Student: The target is a DUF995 domain-containing protein from an unclassified Mesorhizobium. What is its binding site like?

Target sequence: MTTITRRAALGAIASVPATAGATAAFASSSLSQPDPHERFQAAVDELKAAAEALDPNIYRWIFNTNGDKQCGLLIAAFRTTTKYEGDGWYATIDGEDHDRIFVERAPERDLNGERWFRLTSYIDGRKCRGFTPESSFTVHYGPRIFEAQS

Starting minibinder: SNYPIKIELDGEPFPLDGLIDKSKLTEKQRKEAIKQVKEQIKEIKLPTNDLKKLRHYVMLKEQLSYLEQ

Computed backbone of the complex, before any changes:
């Protein structure tokens, strides 16, 4: 299972051009393989293409098989919830532990052409820090907070 | 809630929002962090309709994948 998941990452690359992919979907759907792993991956690729055609705001897929004792298959598609609009405070999605996070560009951590950010938040008086690539930032945090919004 | 991923290394808490800085970890610390993230993943019961738990699960899986690189 893990090997097929790694190879299937070629079909799961988020850089797929959705408009070109929609056109190409007609060409990729006819593979009939007796190998259950290849058949499963083809179905996943088709599901992703169809879902992204219905909802162009889908940005990131999480795909798990055989990884958990209680869950044999988990597929989740997340929409973008924010975009980088300069260094500053951004809302969190749920506000439960903290309602905002300070975001700074961290260009020294950019990797493979992807922007990275430093995250700073305060929870129960504790300073919490981390880093995130843009692909994770845009689906895990909320919109930029400008002074007039609050 | 997606915060914090609870990692404690050598008796020091690493309260995190986002991914831990791997460049500051020894190999022993990296393996211990992997262990702790795996334990937190196991505490999340699936299936769930709770989107907050699903997001937390996703954040933990991202941290784990990053640490295992």
């Amino acid at each position: 299972m893990t090997t097929i998941t790694r190879r299937a990452a070629l079909g799961a690359i988020a850089s797929v051009p959705a408009t070109a992919g929609a056109t190409a979907a007609f060409a990729s759907s006819s593979l009939s393989q007796p190998d259950p792993h290849e058949r499963f991956q083809a179905a996943v690729d088709e599901l992703k293409a169809a879902a992204e055609a219905l909802d162009p705001n889908i940005y990131r897929w999480i795909f798990n098989t055989n990884g958990d004792k209680q869950c044999g298959l988990l597929i989740a598609a997340f929409r973008t919830t924010t975009k980088y609009e300069g260094d500053g405070w951004y809302a969190t999605i749920d506000g439960e532990d903290h309602d905002r996070i300070f975001v700074e560009r961290a260009p020294e951590r950019d990797l493979n052409g992807e922007r990275w950010f430093r995250l700073t938040s305060y929870i129960d008086g504790r300073k919490c820090r981390g880093f995130t690539p843009e692909s994770s930032f845009t689906v895990h945090y909320g919109p930029r907070i400008f002074e007039a919004q609050s | 809630s997606n915060y914090p991923i609870k990692i404690e290394l050598d008796g020091e808490p690493f309260p995190l929002d986002g991914l831990i800085d791997k460049s500051k970890l020894t190999e022993k610390q990296r393996k211990e962090a992997i262990k702790q993230v795996k334990e937190q993943i196991k505490e999340i019961k699936l299936p769930t309709n709770d989107l907050k738990k699903l997001r937390h699960y996703v954040m933990l899986k991202e941290q784990l994948s990053y640490l295992e690189q």

Tutor: It is mostly strands, bordered by loops and helices, with both hydrophobic and charged side chains. All structures and binding outcomes here are computed predictions, not measurements.

Student: Binder Ile41 grazes target Asp68, Leu46 rests on target Cys71, and Lys52 on target Asp94. Would you expect I41L, L46M and K52W to loosen the hold?

Tutor: Yes, the predicted hold loosens greatly. No reliable bound arrangement emerges, and no single edit can be blamed.

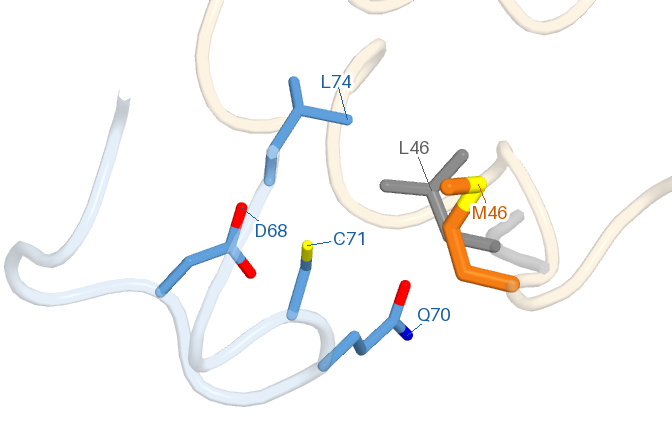
L46M near target Asp68, Cys71 and Leu74, with the old side chain gray, the new one orange and target residues blue. These views use one predicted model apiece and draw its polar contacts as dashes; the text counts only contacts that most of the models share.

Student: In the binder's second helix, Leu51 lacks steady contact, Arg55 meets target Phe78, Ile93 and the Val139 backbone, and Val58 meets target Ile62 and Phe78. Rate L51A, R55V and V58S as positive, negative or null for affinity.

Tutor: Strongly negative, the predictions say. The binder's placement becomes uncertain, perhaps because shorter side chains leave the hydrophobic patch around target Phe78 uncovered.

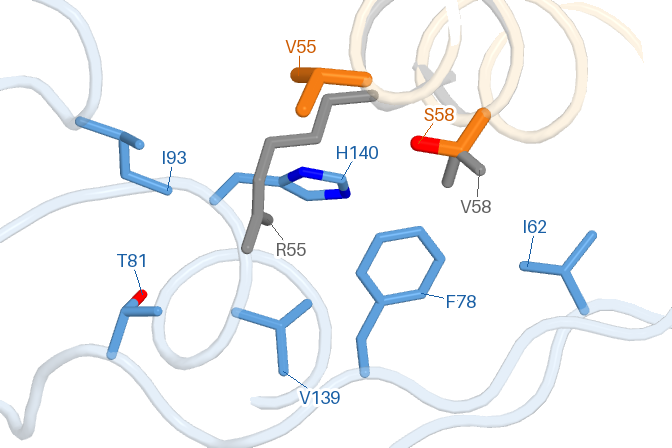
R55V and V58S, laid onto the earlier pose, near target Ile62, Phe78 and Ile93.

Student: Binder Leu19 touches target Trp116 and pairs backbones with target Phe131, while Asp21 salt-bridges target Arg109. Would L19A and D21T, plus V58M at that hydrophobic patch, tighten or loosen the grip?

Tutor: Loosen it sharply, as modelled, leaving no convincing complex. Lost packing, the lost salt bridge or crowding by methionine could each contribute.

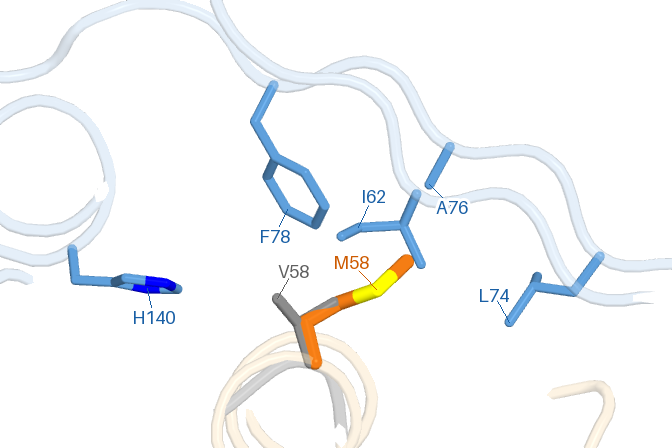
V58M, laid onto the earlier pose, near target Ile62 and Phe78.

Student: Leu16, in the binder's second strand, brushes target Cys128 and Arg129. With L16I, does the binder hold on any differently?

Tutor: Yes, it is predicted to hold better, making this the best design so far. Ile16 still only brushes them. Binder Arg55 gains a hydrogen bond to target His140, while contacts with target His98 and Asp94 disappear. Isoleucine's preference for strands may help, but the contacts give no clear explanation.

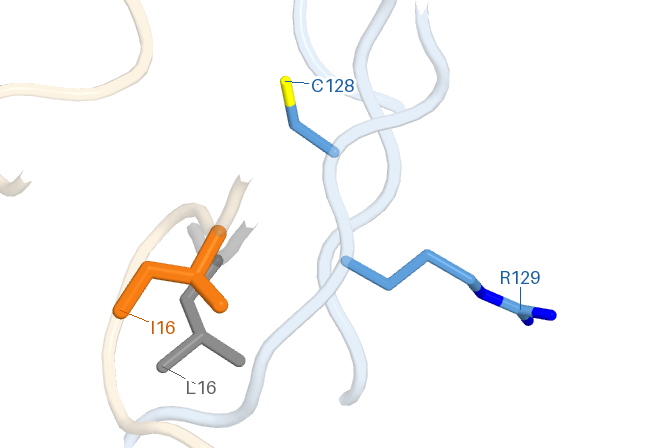
L16I beside target Cys128 and Arg129.

Student: Binder Leu19 still lies in its loop against target Trp116. Does L19E give the target a stronger partner than the best design so far?

Tutor: No, a far weaker predicted partner, with no dependable placement. Glutamate can make the same backbone bond, so the likely trouble is a charge replacing hydrophobic packing against an aromatic ring.

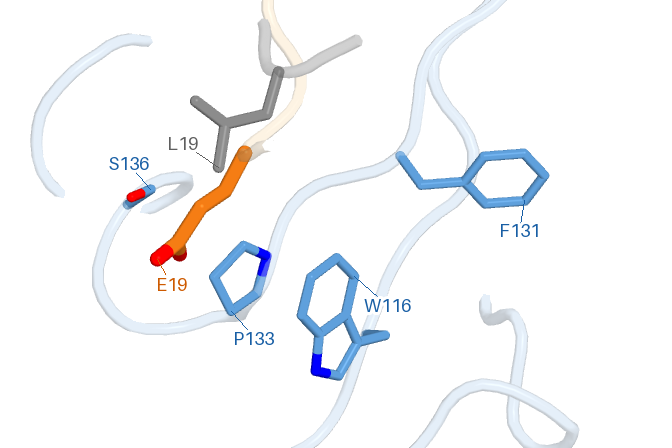
L19E near target Trp116 and Phe131.

Student: Binder Asp17 hydrogen-bonds to target Ser121, Tyr141 and the Arg129 and Gly130 backbone. Binder Lys45 grazes target Gln70, and Tyr57 bonds to target Asp68 and touches Leu74 there. Any binding benefit from D17P, K45I and Y57F?

Tutor: Yes, a predicted benefit, and all three carry forward. Pro17 nestles against target Leu119, Cys128 and Arg129, Ile45 stays peripheral, and Phe57 meets target Asn64. Removing a charge from partly hydrophobic surroundings may help, though the credit cannot be divided.

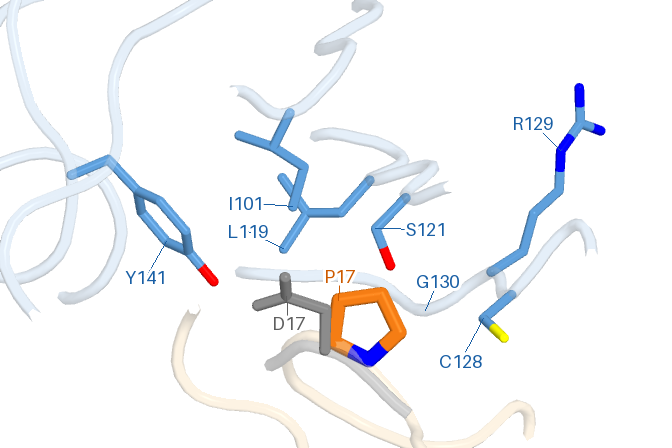
D17P among target Leu119, Ser121, Cys128 and Arg129.

Student: Would you expect P17N, replacing that proline against target Leu119, to loosen the hold?

Tutor: No, the computed hold is about unchanged, so proline stays. Asn17 hydrogen-bonds to target Ser121, Tyr141 and the Gly130 backbone, much as aspartate does. Uncharged polar contacts apparently make up for proline's packing.

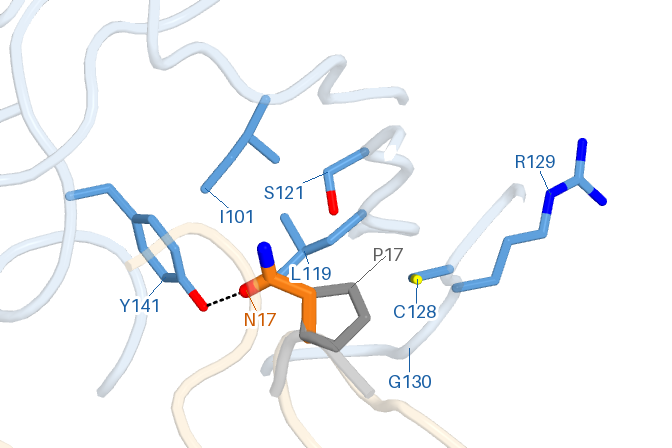
P17N near target Ser121, Gly130 and Tyr141.

Student: Binder Asp21 pairs with target Arg109, Leu46 touches target Asp68, Cys71 and Leu74, and Met59 leans on target His140. Are D21K, L46I and M59V positive, negative or null for affinity?

Tutor: Heavily negative by prediction, with no settled binding mode. Lysine facing arginine would turn attraction into repulsion, a plausible cause that this mutant does not isolate.

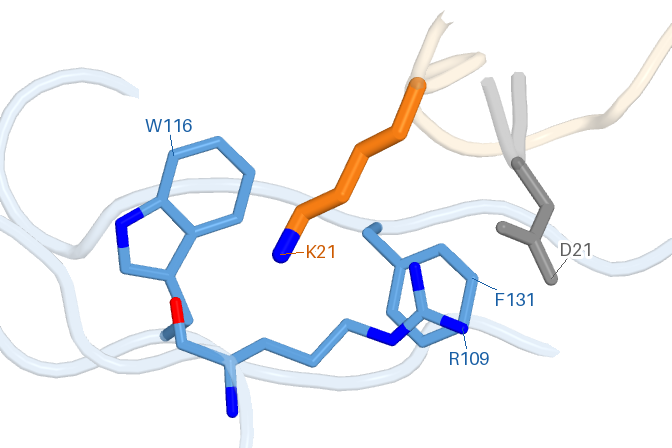
D21K, laid onto the earlier pose, near target Arg109, Trp116 and Phe131.

Student: Binder Pro17 sits against target Leu119, Cys128 and Arg129. Would P17F tighten or loosen the grip?

Tutor: Loosen it, as computed. Phe17 contacts target Ile101, Leu119 and Ser121, and binder Gly18 gains a backbone bond to target Tyr141. Since proline and asparagine both fare better, the ring may be too bulky for this loop.

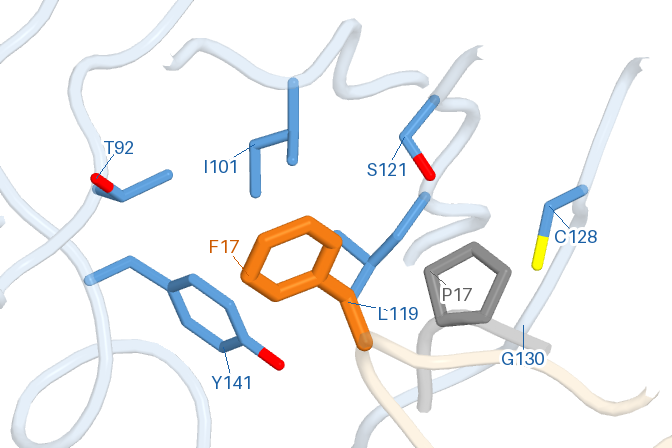
P17F among target Ile101, Leu119 and Ser121.

Student: Binder Gly18 skims target Leu119, Phe131 and Tyr141, Leu54 covers target Leu74 and Phe78, and Phe57 meets target Asn64. If we swap in G18Y, L54Y and F57W, does the hold change?

Tutor: Yes, the binder is predicted to lose much of its hold and cannot be placed reliably. Every replacement is larger, so crowding seems likely, though where is unclear.

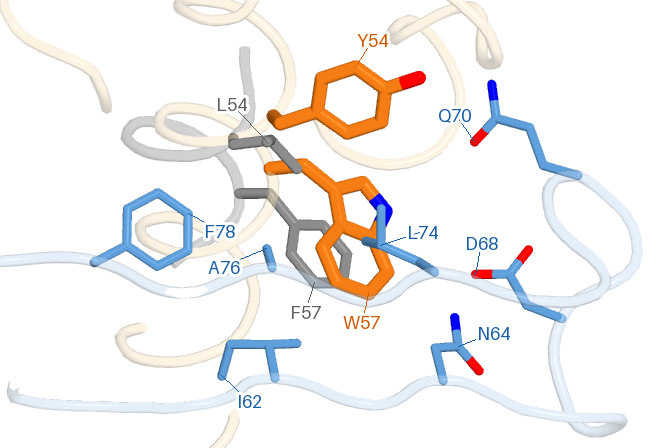
F57W and L54Y near target Asn64, Leu74 and Phe78.

Student: Binder Leu46 reaches from a loop to target Asp68, Cys71 and Leu74. Does L46I alone make a stronger partner?

Tutor: No, an equivalent one in the predictions, so leucine remains. Of those contacts, Ile46 keeps only Cys71. This suggests that the earlier loss with D21K and M59V owes little to L46I.

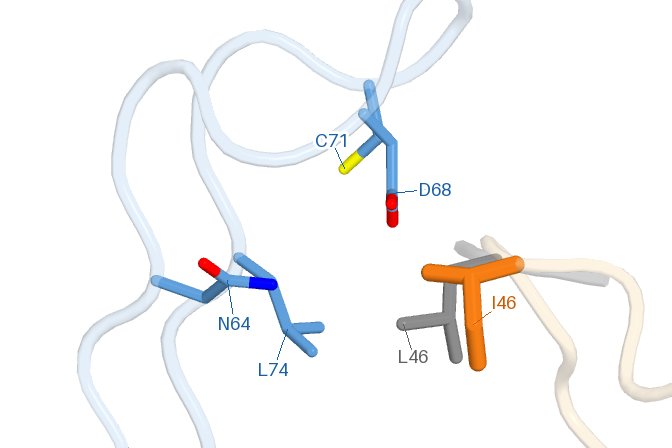
L46I near target Asp68, Cys71 and Leu74.

Student: Any binding benefit from L46F, putting a ring in place of that same leucine?

Tutor: No predicted benefit and no harm, so it is not kept. Phe46 also retains just target Cys71. This position seems tolerant of different hydrophobic shapes.

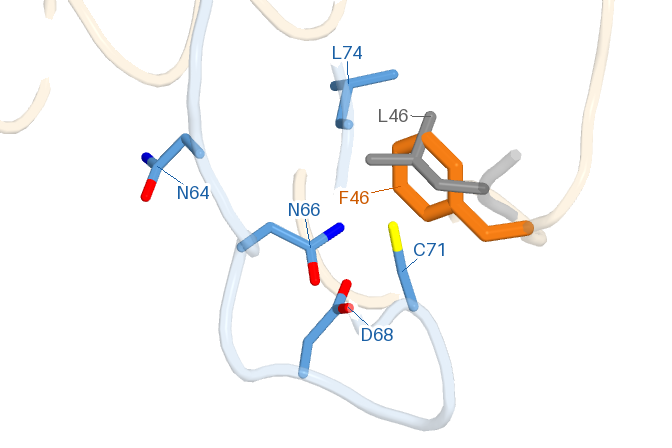
L46F near target Asn64, Cys71 and Leu74.

Student: Binder Leu54 and Val58 share target Phe78, while Glu62 salt-bridges target Arg60 and hydrogen-bonds to target Ser136. Would you expect L54V, V58W and E62L to loosen the hold?

Tutor: Yes, the modelled hold loosens severely, and no trustworthy complex forms. Leucine cannot supply glutamate's polar bonds, tryptophan may not fit, and valine may fall short, but their effects are entangled.

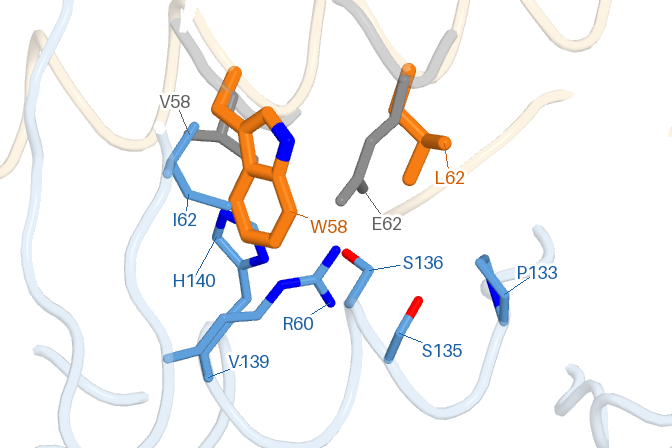
V58W and E62L near target Arg60, Ile62, Ser136 and His140.

Student: Binder Ser1 grazes target Asp94, Leu19 rests on target Trp116 and Phe131, and Lys61 has no lasting contact. Rate S1M, L19T and K61Q for affinity.

Tutor: Strongly negative is the prediction, with the bound position unresolved. Given L19E, the small, polar threonine is the main suspect, although the other edits are not cleared.

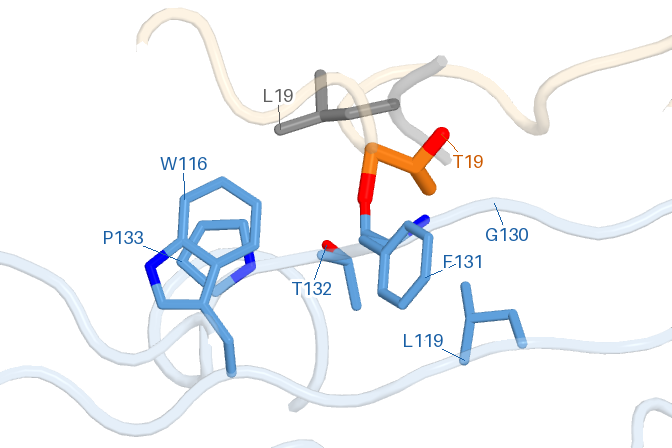
L19T near target Trp116 and Phe131.

Student: Phe14, in the binder's second strand, hardly reaches target Arg126. Would F14I tighten or loosen the grip?

Tutor: Tighten it, as predicted, and the edit joins the best design so far. Ile14 makes the same faint contact, so the interface does not explain the gain. As at position 16, a beta-branched residue might steady the strand.

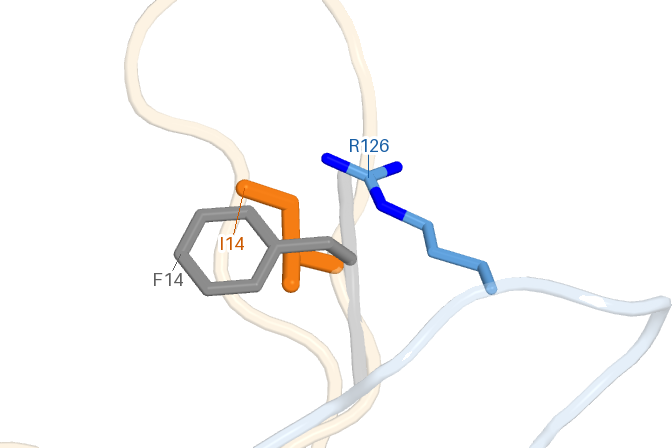
F14I beside target Arg126.

Student: Binder Phe57 now just brushes target Leu74. If F57Y restores tyrosine, does the binder hold on any differently?

Tutor: Not really; the expected hold is the same, and phenylalanine stays. Tyr57 hydrogen-bonds to target Asn64 and rests on target Leu74, perhaps only repaying the cost of taking its hydroxyl out of water. The earlier joint gain therefore probably owes more to D17P or K45I.

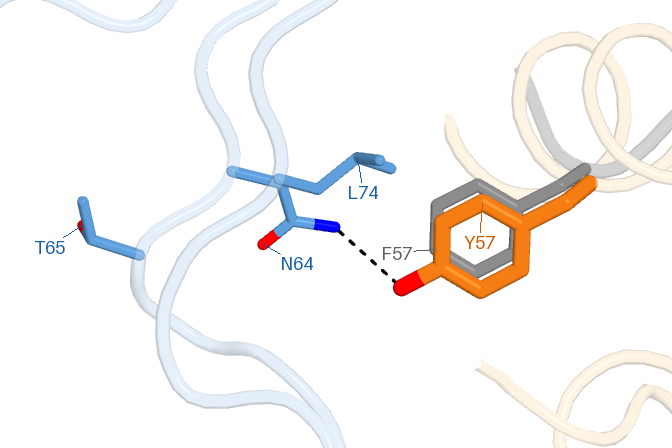
F57Y near target Asn64, Thr65 and Leu74.

Student: Binder Pro4 skims target Ile123, Pro15 lies on target Ile123 and Cys128, and Ser23 grazes target Arg109. Do P4Y, P15F and S23N make a stronger partner than the best design so far?

Tutor: Yes, a stronger predicted partner, and all three are kept. Tyr4 settles on target Ile123, Phe15 spans target Ile123, Asp124 and Cys128, and Asn23 remains marginal. Binder Tyr3 also gains contact with target Thr92, Gly95 and Asp99. Broader aromatic coverage may explain the gain, though no edit is isolated.

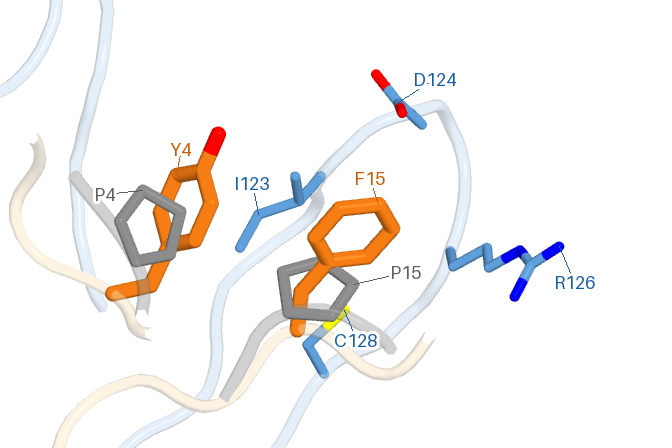
P15F and P4Y near target Ile123, Asp124 and Cys128.

Student: Which design is best overall?

Tutor: That last mutant, carrying P4Y, F14I, P15F, L16I, D17P, S23N, K45I and Y57F. It is predicted to bind far better than the start, with a confidently modelled interface.

Final sequence: SNYYIKIELDGEPIFIPGLIDKNKLTEKQRKEAIKQVKEQIKEIILPTNDLKKLRHFVMLKEQLSYLEQ

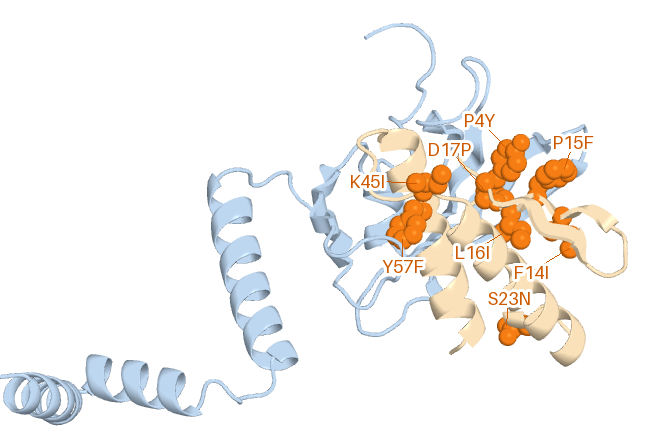
The whole final complex, with the target pale blue, the binder pale orange and side chains that differ from the start as orange spheres.

Student: What does this target want from a binder?

Tutor: The predictions favor two main contact regions. In the first, a binder loop sets hydrophobic Leu19 against target Trp116 and acidic Asp21 opposite target Arg109, with a compact, uncharged proline or asparagine at 17. Nearby, they favor isoleucines at binder positions 14 and 16 and, on joint evidence, aromatics at 4 and 15 around target Ile123.

In the second, a binder helix covers the target's Ile62 and Phe78 patch with Leu54, Arg55 and Val58, and offers Glu62 to target Arg60. Support for these residues, and for Asp21, comes only from contacts and combined edits. Binder position 46 accepts leucine, isoleucine or phenylalanine, and 57 either phenylalanine or tyrosine.

The predictions argue most directly against glutamate at binder position 19 and phenylalanine at 17. More tentatively, they disfavor shrinking Leu19, breaking the salt bridges to target Arg60 and Arg109, or resizing the helix residues over target Phe78.